# Fitting a nanobody to a Knr4/Smi1-like protein

A tyrosine sits on a loop of our target, just ahead of a helix that mixes acidic and greasy side chains. The target is a Knr4/Smi1-like domain-containing protein from Bacillales, and the binder is a 123-residue nanobody.

Target sequence: MAEIFGSHKNLSLEQIEKFEIEYNVKLTKLYKIFLLKWNGGKVAPNLFTISGEQGRSVLNVFYGIGDMYDNLADFIDIMDERLPAGFIPIGDDPAGNAICLGTKEPYYEKIYFWDHEQEPENSDDMSNMYFLANNIEEFLNSLYGEDEQNNS

Starting nanobody: QVQLQESGGGLVQAGGSLRLSCAASGQTRYITEMGWFRQAPGKEREFVALILKVRGKTYYADSVQGRFTISRDNAETTVYLQMNSLKPEDTAVYYCAANTGAASLENSEDLYWGQGTQVTVSS

A model of the two together, with the target as the first chain:
Amino acid sequence: MAEIFGSHKNLSLEQIEKFEIEYNVKLTKLYKIFLLKWNGGKVAPNLFTISGEQGRSVLNVFYGIGDMYDNLADFIDIMDERLPAGFIPIGDDPAGNAICLGTKEPYYEKIYFWDHEQEPENSDDMSNMYFLANNIEEFLNSLYGEDEQNNS
Amino acid sequence: QVQLQESGGGLVQAGGSLRLSCAASGQTRYITEMGWFRQAPGKEREFVALILKVRGKTYYADSVQGRFTISRDNAETTVYLQMNSLKPEDTAVYYCAANTGAASLENSEDLYWGQGTQVTVSS
Repeated sequence: MAEIFGSHKNLSLEQIEKFEIEYNVKLTKLYKIFLLKWNGGKVAPNLFTISGEQGRSVLNVFYGIGDMYDNLADFIDIMDERLPAGFIPIGDDPAGNAICLGTKEPYYEKIYFWDHEQEPENSDDMSNMYFLANNIEEFLNSLYGEDEQNNS
Repeated sequence: QVQLQESGGGLVQAGGSLRLSCAASGQTRYITEMGWFRQAPGKEREFVALILKVRGKTYYADSVQGRFTISRDNAETTVYLQMNSLKPEDTAVYYCAANTGAASLENSEDLYWGQGTQVTVSS
């Protein structure tokens, strides 16, 4: 079972809703429930599989709401016009790739991997987007460790 | 591809000031943030400061907060590190870094790096 640590100050639903208004974003139901429990943070274990061909990566951090360095507002702004419409970044890996949340149909609640190395000219091109999970809790539950099989 | 060139290092007395520069060239429009790291002999490289392209937001390591200031030129291709109230503990090679990906500059392993400039603070 993955554990989140280094979370920031707990949020109220009112604070999350104020954030949505302020930044003109509509966060998804299950992701808001996740944020109410953990306002950003690091995760252990933190490995995830992208696909048989793409391999696996390491979740570095989930972004939070507030003035912390790894904050959701800054990364939404940074990645604006680089992600397909209807996606926001919610975390990353050390290689500069993003963990993204779909905020609109047909990707509502879904978690995708955005591959920085394959970034297309048209940001709405999904060719560098890889499905990870149906929602944030499924993604968290899919994380695994490397202590028995991986020596890097 | 992005190339980074640092300048401005040198020897300075404790309590003194020094200003570092880092000029970016190449495909600079893809840069999302630039910053400074440092590495003292026998120690791991550590984060010093960064500036985001978006709105020029700045972040600092606790050890330099209040003493160092990062800024950039109007073209946003050169960043500066103004180092005031220098201490012998600030002695290190200072590296400029640039990020074009999603990960924060402090946590990314896929950065563009300069060659480094030596800063030596004598007591």

Every structure and change in binding here is a computed prediction, unconfirmed by measurement. At each step, a script mutates the working design, meaning the best one so far. Residues are numbered sequentially, without an antibody numbering scheme.

## 1. L50I, G101V, N107E and D110T

The starting nanobody has no reliable placement on the target, so its contacts are unknown. Is a variant with L50I in the CDR2 loop and G101V, N107E and D110T in CDR3 better, worse or the same?

Worse, by prediction. Its placement is also uncertain, leaving no contacts to explain why.

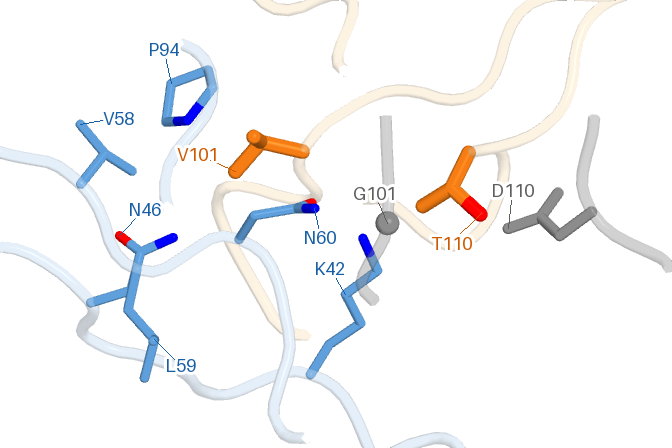
G101V and D110T near target Val58, Asn60 and Pro94, with the old binder laid onto the new pose, old side chains gray, new ones orange and target residues blue. The close-ups each come from a single predicted structure, whose polar contacts are dashed; the text goes by what most predictions agree on, which may be fewer bonds.

## 2. T32L, T100R, A102E and S108T

Would T32L in CDR1, together with T100R, A102E and S108T in CDR3, help or hurt the interaction?

Hurt, the calculation says. No trustworthy pose emerges, and we keep the starting sequence.

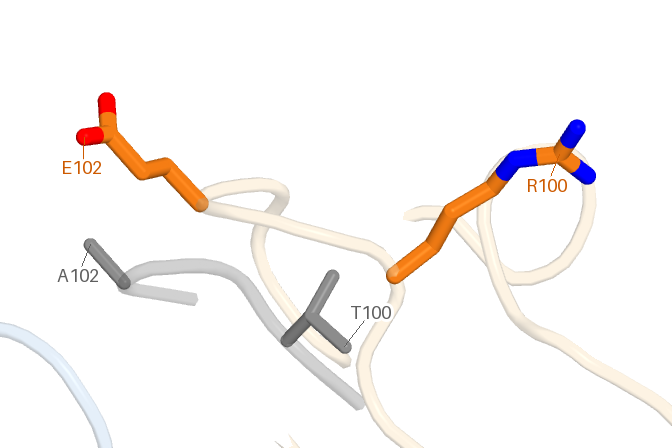
A102E and T100R, with the old binder laid onto the new pose and no target residue close enough to draw.

## 3. S104V

S104V trades a small polar side chain in CDR3 for a small hydrophobic one. Does it push predicted affinity up or down?

Neither direction, it seems. The pose stays unresolved, and the valine is not kept.

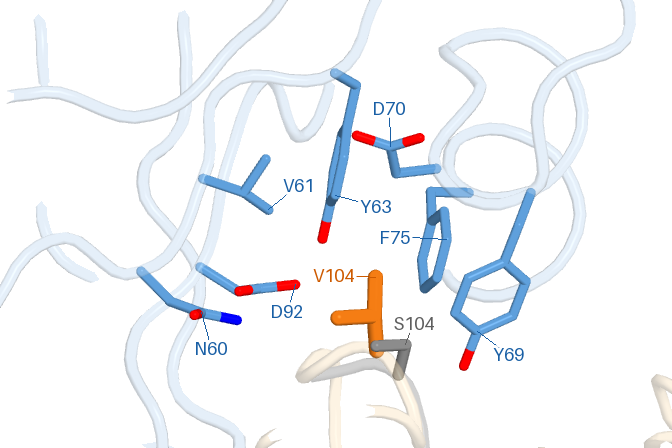
S104V with target Tyr69, Asp70, Phe75 and Asp92.

## 4. Y59R, T100L, S104D and D110G

Y59R puts a positive charge in CDR2, while T100L, S104D and D110G rework CDR3. How does this compare with the working design?

It is predicted to bind worse. Without a dependable structure, the cause remains open.

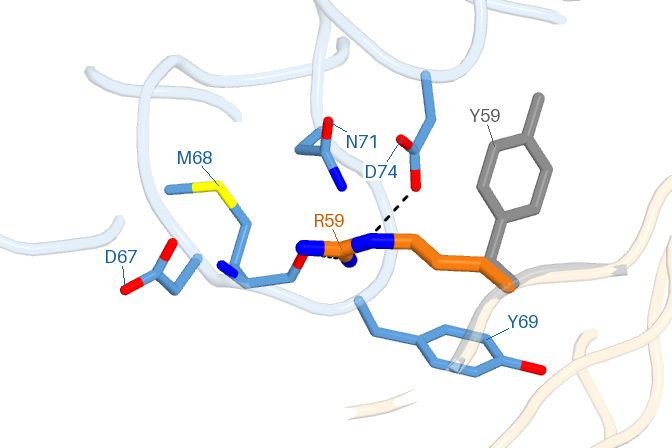
Y59R near target Tyr69, Asn71 and Asp74, with the old binder laid onto the new pose.

## 5. T100D

Does an acid in place of CDR3's Thr100, the lone mutation T100D, help or hurt?

It hurts modelled binding in this sequence. Neither version settles convincingly on the target, so contacts offer no explanation.

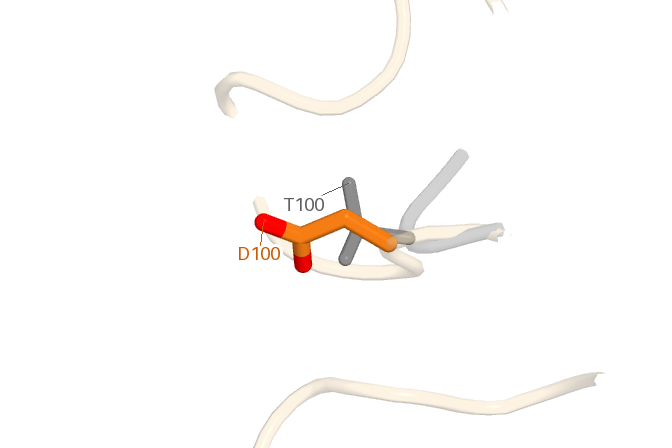
T100D, with the old binder laid onto the new pose and no target residue within drawing range.

## 6. S104R

S104R gives CDR3 a long, positively charged side chain in place of serine. Does affinity go up or down?

Far up, in the prediction, and this becomes the working design. There is now a credible pose: the binder's Arg104 forms a salt bridge with target Asp74, lies against Tyr69 and Phe75, and hydrogen-bonds to the Tyr69 backbone.

Arginine probably suits this spot because it can rest on aromatic rings while delivering charge to an acid. Valine, which made no difference, lacks both the reach and the charge.

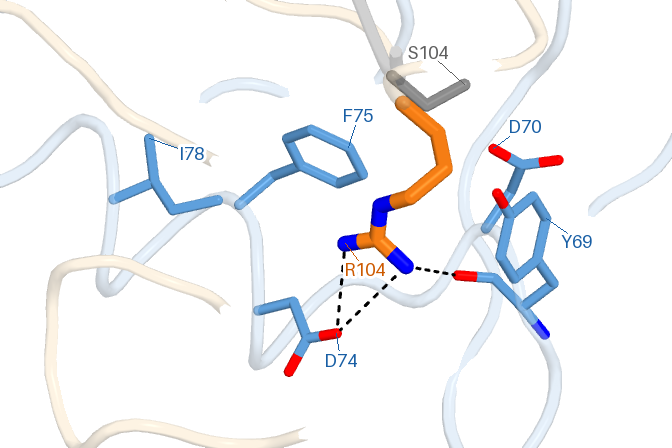
S104R with target Tyr69, Asp74 and Phe75.

## 7. E33D

The binder's Glu33, in CDR1, rests against target Ile78. E33D keeps its charge but removes a carbon. Is that better, worse or the same?

Far worse, as computed. Asp33 has no lasting contact with the target. Although the binder's Val54 picks up Ile78, its Arg55 stops packing against target Asp77, and its Tyr59 and Asn107 lose hydrogen bonds to target Asn71 and Asp70. Glutamate's length apparently helps seat the wider interface.

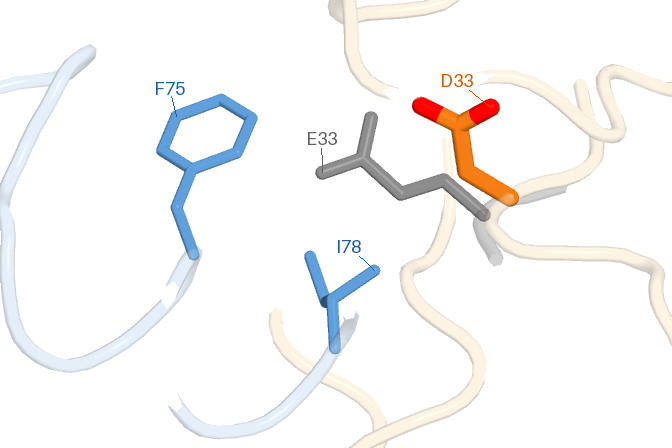
E33D with target Phe75 and Ile78.

## 8. Y30R, R55K and D110N

The binder's Tyr30, in CDR1, leans on target Arg82, and its Arg55, in CDR2, pairs with Asp77. Its Asp110, in CDR3, touches target Ala95 but lies near the similarly charged Glu117. Would Y30R, R55K and D110N help or hurt?

They are predicted to help, and all are carried forward. Arg30 keeps a backbone hydrogen bond to target Arg82 and, despite that neighbor's positive charge, adds a salt bridge to Glu119. Lys55 preserves the pairing with target Asp77, and Asn110 hydrogen-bonds to target Glu117. A better match to this acidic loop is the likely benefit, though no single mutation can claim it.

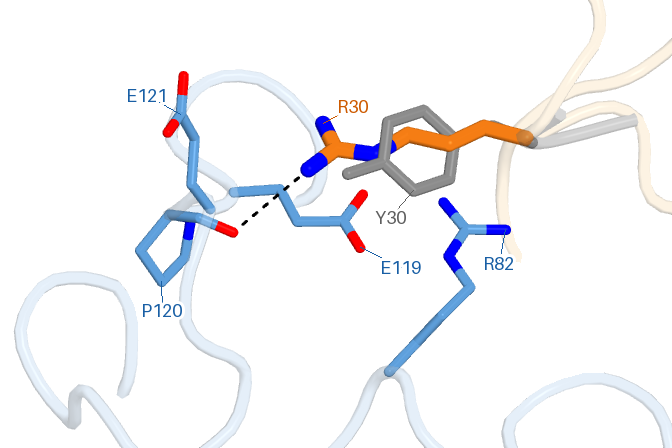
Y30R with target Arg82, Glu119, Pro120 and Glu121.

## 9. T32E, T100D, E106D and E109T

In CDR1, Thr32 touches target Ile78. In CDR3, Thr100 hydrogen-bonds to target Arg82 and His116, Glu106 to target Tyr69, and Glu109, through its backbone, to target Pro94. Which way do T32E, T100D, E106D and E109T move affinity?

Up, by prediction, so they join the working design. Glu32 gains a salt bridge to target Arg82, Asp100 a backbone hydrogen bond to target His116, Asp106 packing against target Tyr69, and Thr109 a further hydrogen bond to the target's Pro94 backbone. The binder's Arg104 and Asn107 also add contacts with target Asp74 and Asn60, respectively.

T100D was unfavorable alone in step 5. Either its new surroundings suit it or its companions outweigh its cost.

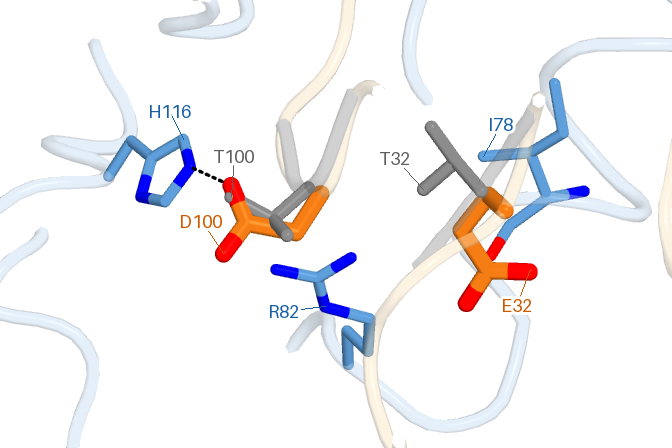
T100D and T32E with target Ile78, Arg82 and His116.

## 10. V54F, K55V, R104L and D106V

The binder's Val54 and Lys55 meet target Asp77, while its Arg104 and Asp106 hold Tyr69. Is the greasier variant with V54F, K55V, R104L and D106V better, worse or the same?

Far worse in the model, which can no longer place the nanobody reliably. Removing the charged partners of target Asp74 and Asp77 is a plausible cause.

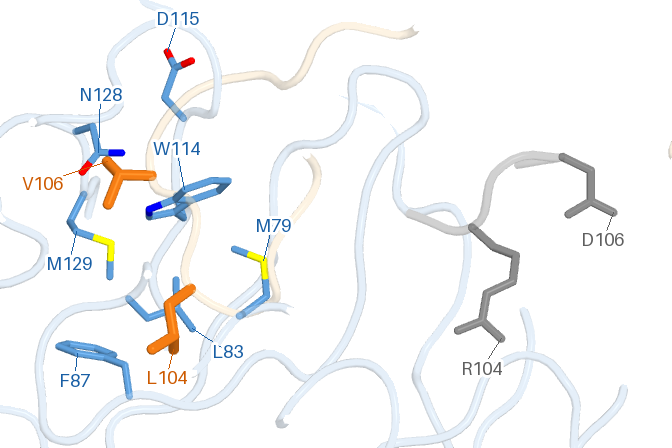
R104L and D106V near target Met79, Leu83 and Trp114, with the variant laid onto the earlier design's pose.

## 11. G101S, A102L, R104I and N110L

In CDR3, Gly101 only grazes the target, and Ala102 sits against target Gly96 and Ala98. The binder's Arg104 and Asn110 engage target Asp74 and Glu117. Would G101S, A102L, R104I and N110L help or hurt?

They hurt predicted binding badly, and the pose becomes uncertain. Isoleucine and leucine cannot replace the polar bonds to those acids, and the binder's Leu102 may be too bulky, but these effects cannot be separated.

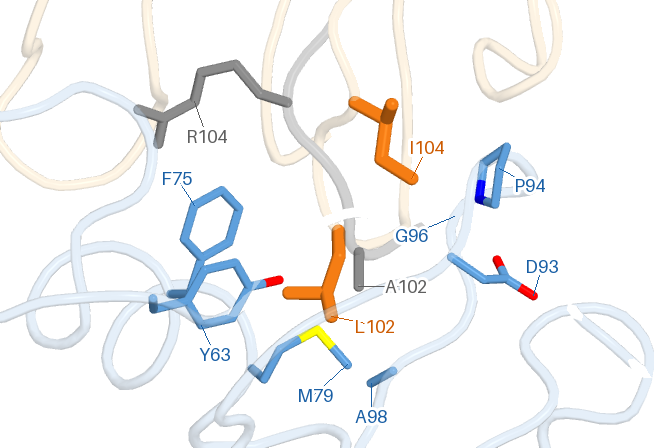
A102L and R104I with target Phe75, Gly96 and Ala98.

## 12. K55R, A103G and R104S

The binder's Lys55 pairs with target Asp77, its Ala103 touches Asp92, and its Arg104 spans Tyr69, Asp74 and Phe75. Do K55R, A103G and R104S send affinity up or down?

Sharply down, as computed. Ser104 touches target Tyr69 and hydrogen-bonds to Asp70 but loses Asp74 and Phe75, while Gly103 makes only glancing contact. The binder's Tyr59, Asp106 and Asn107 all lose hydrogen bonds. Its Arg55 reaches both target Asp74 and Asp77, which suggests that charge supplied from elsewhere cannot make up for the CDR3 losses.

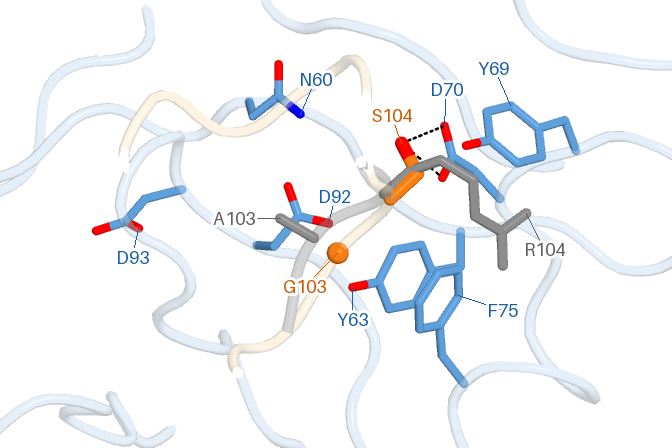
R104S and A103G with target Tyr69, Asp70, Phe75 and Asp92.

## 13. E32Q, E33Q, D106Y and S108A

The binder's Glu32 and Glu33 lie against target Ile78, with Glu32 also reaching Arg82. Its Asp106 and Ser108 hydrogen-bond to target Tyr69 and Pro94. How does a variant with E32Q, E33Q, D106Y and S108A compare?

It is expected to bind far worse. The glutamines still touch Ile78, but the salt bridge is gone, and neither Tyr106 nor Ala108 keeps its predecessor's hydrogen bond. The binder's Leu50 and Arg104 also stop packing against target Tyr69. New contacts from its Tyr60 and Thr109 seem too little to compensate.

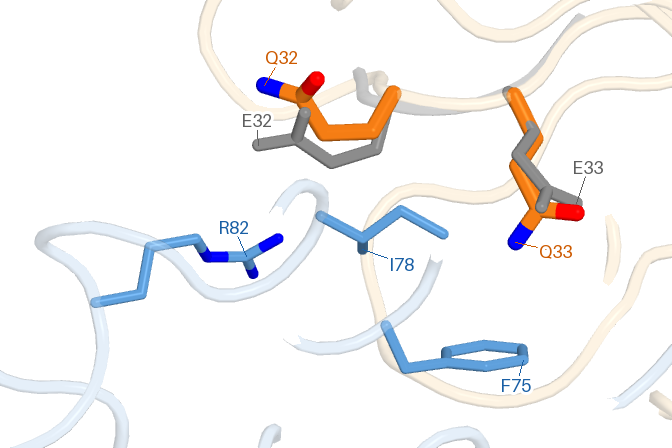
E32Q and E33Q with target Phe75, Ile78 and Arg82.

## 14. E32M, G101Y, R104S and T109D

The binder's Glu32 and Arg104 form salt bridges with target Arg82 and Asp74. Its Gly101 brushes the surface, and its Thr109 bonds to target Pro94. Would E32M, G101Y, R104S and T109D help or hurt?

Hurt, and heavily, in the prediction. No convincing pose remains. Losing the salt bridges could be responsible, as could forcing a tyrosine into a glycine's space.

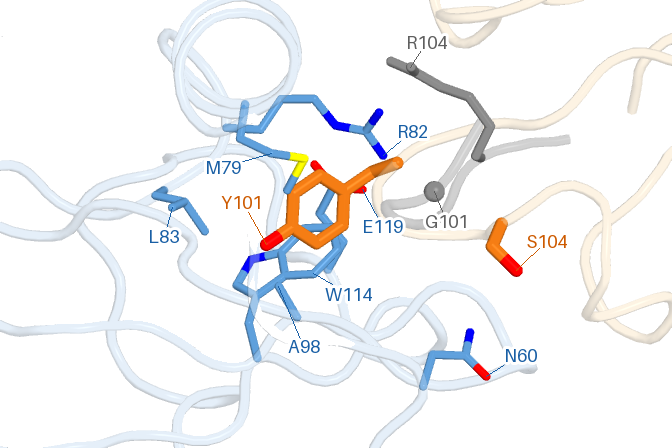
G101Y and R104S near target Met79, Arg82 and Ala98, with the variant laid onto the earlier design's pose.

## 15. Y59N, D106M and N107V

CDR2's Tyr59 rests on target Tyr69 and hydrogen-bonds to Asn71 and Asp74. In CDR3, Asp106 bonds to target Tyr69, and Asn107 to target Asn60 and Asp70. Do Y59N, D106M and N107V raise or lower affinity?

They lower predicted affinity greatly. Asn59 scarcely reaches target Tyr69, while Met106 and Val107 touch the target without hydrogen-bonding to it. The binder's Lys55, Arg104 and Asn110 lose contacts too. Packing alone appears a poor substitute for this polar network.

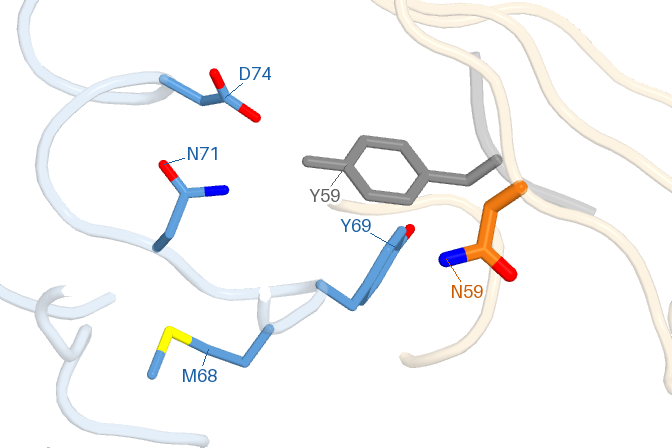
Y59N with target Met68, Tyr69, Asn71 and Asp74.

## What this target wants

The best design overall is the one from step 9, predicted to bind far better than the start. It carries Y30R, T32E, R55K, T100D, S104R, E106D, E109T and D110N.

Final nanobody: QVQLQESGGGLVQAGGSLRLSCAASGQTRRIEEMGWFRQAPGKEREFVALILKVKGKTYYADSVQGRFTISRDNAETTVYLQMNSLKPEDTAVYYCAANDGAARLDNSTNLYWGQGTQVTVSS

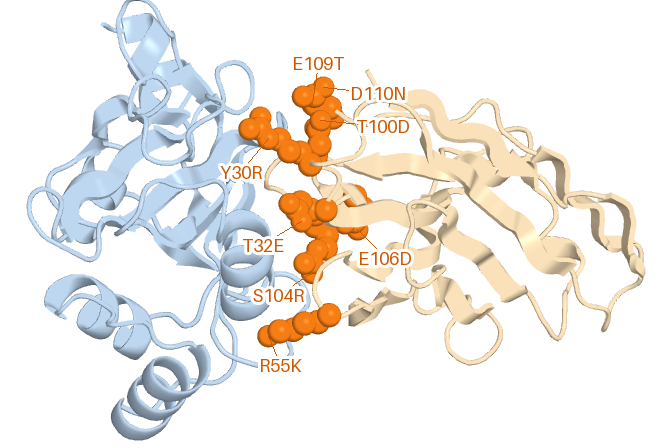
The final complex, with the target pale blue, the binder pale orange and side chains that differ from the start as orange spheres.

Above all, the predictions favor arginine at binder position 104, against target Tyr69, Asp74 and Phe75. They also prefer glutamate to the shorter aspartate at position 33, beside target Ile78. Single mutations support both choices.

The other preferences are inferred from grouped mutations and modelled contacts. They point to positive side chains at binder positions 30, 55 and 57, facing target Glu119, Asp77 and Asp74, an acid at 32 facing target Arg82, and a neutral amide at 110 beside target Glu117. The binder's Tyr59, Asp106 and Asn107 supply hydrogen bonds around the target's Tyr69 loop, while its Ser108 and Thr109 hold the backbone of target Pro94.

The predictions favor keeping binder positions 101 to 103 small, and they argue against shortening Glu33, replacing Arg104 or trading these polar contacts for hydrophobic bulk.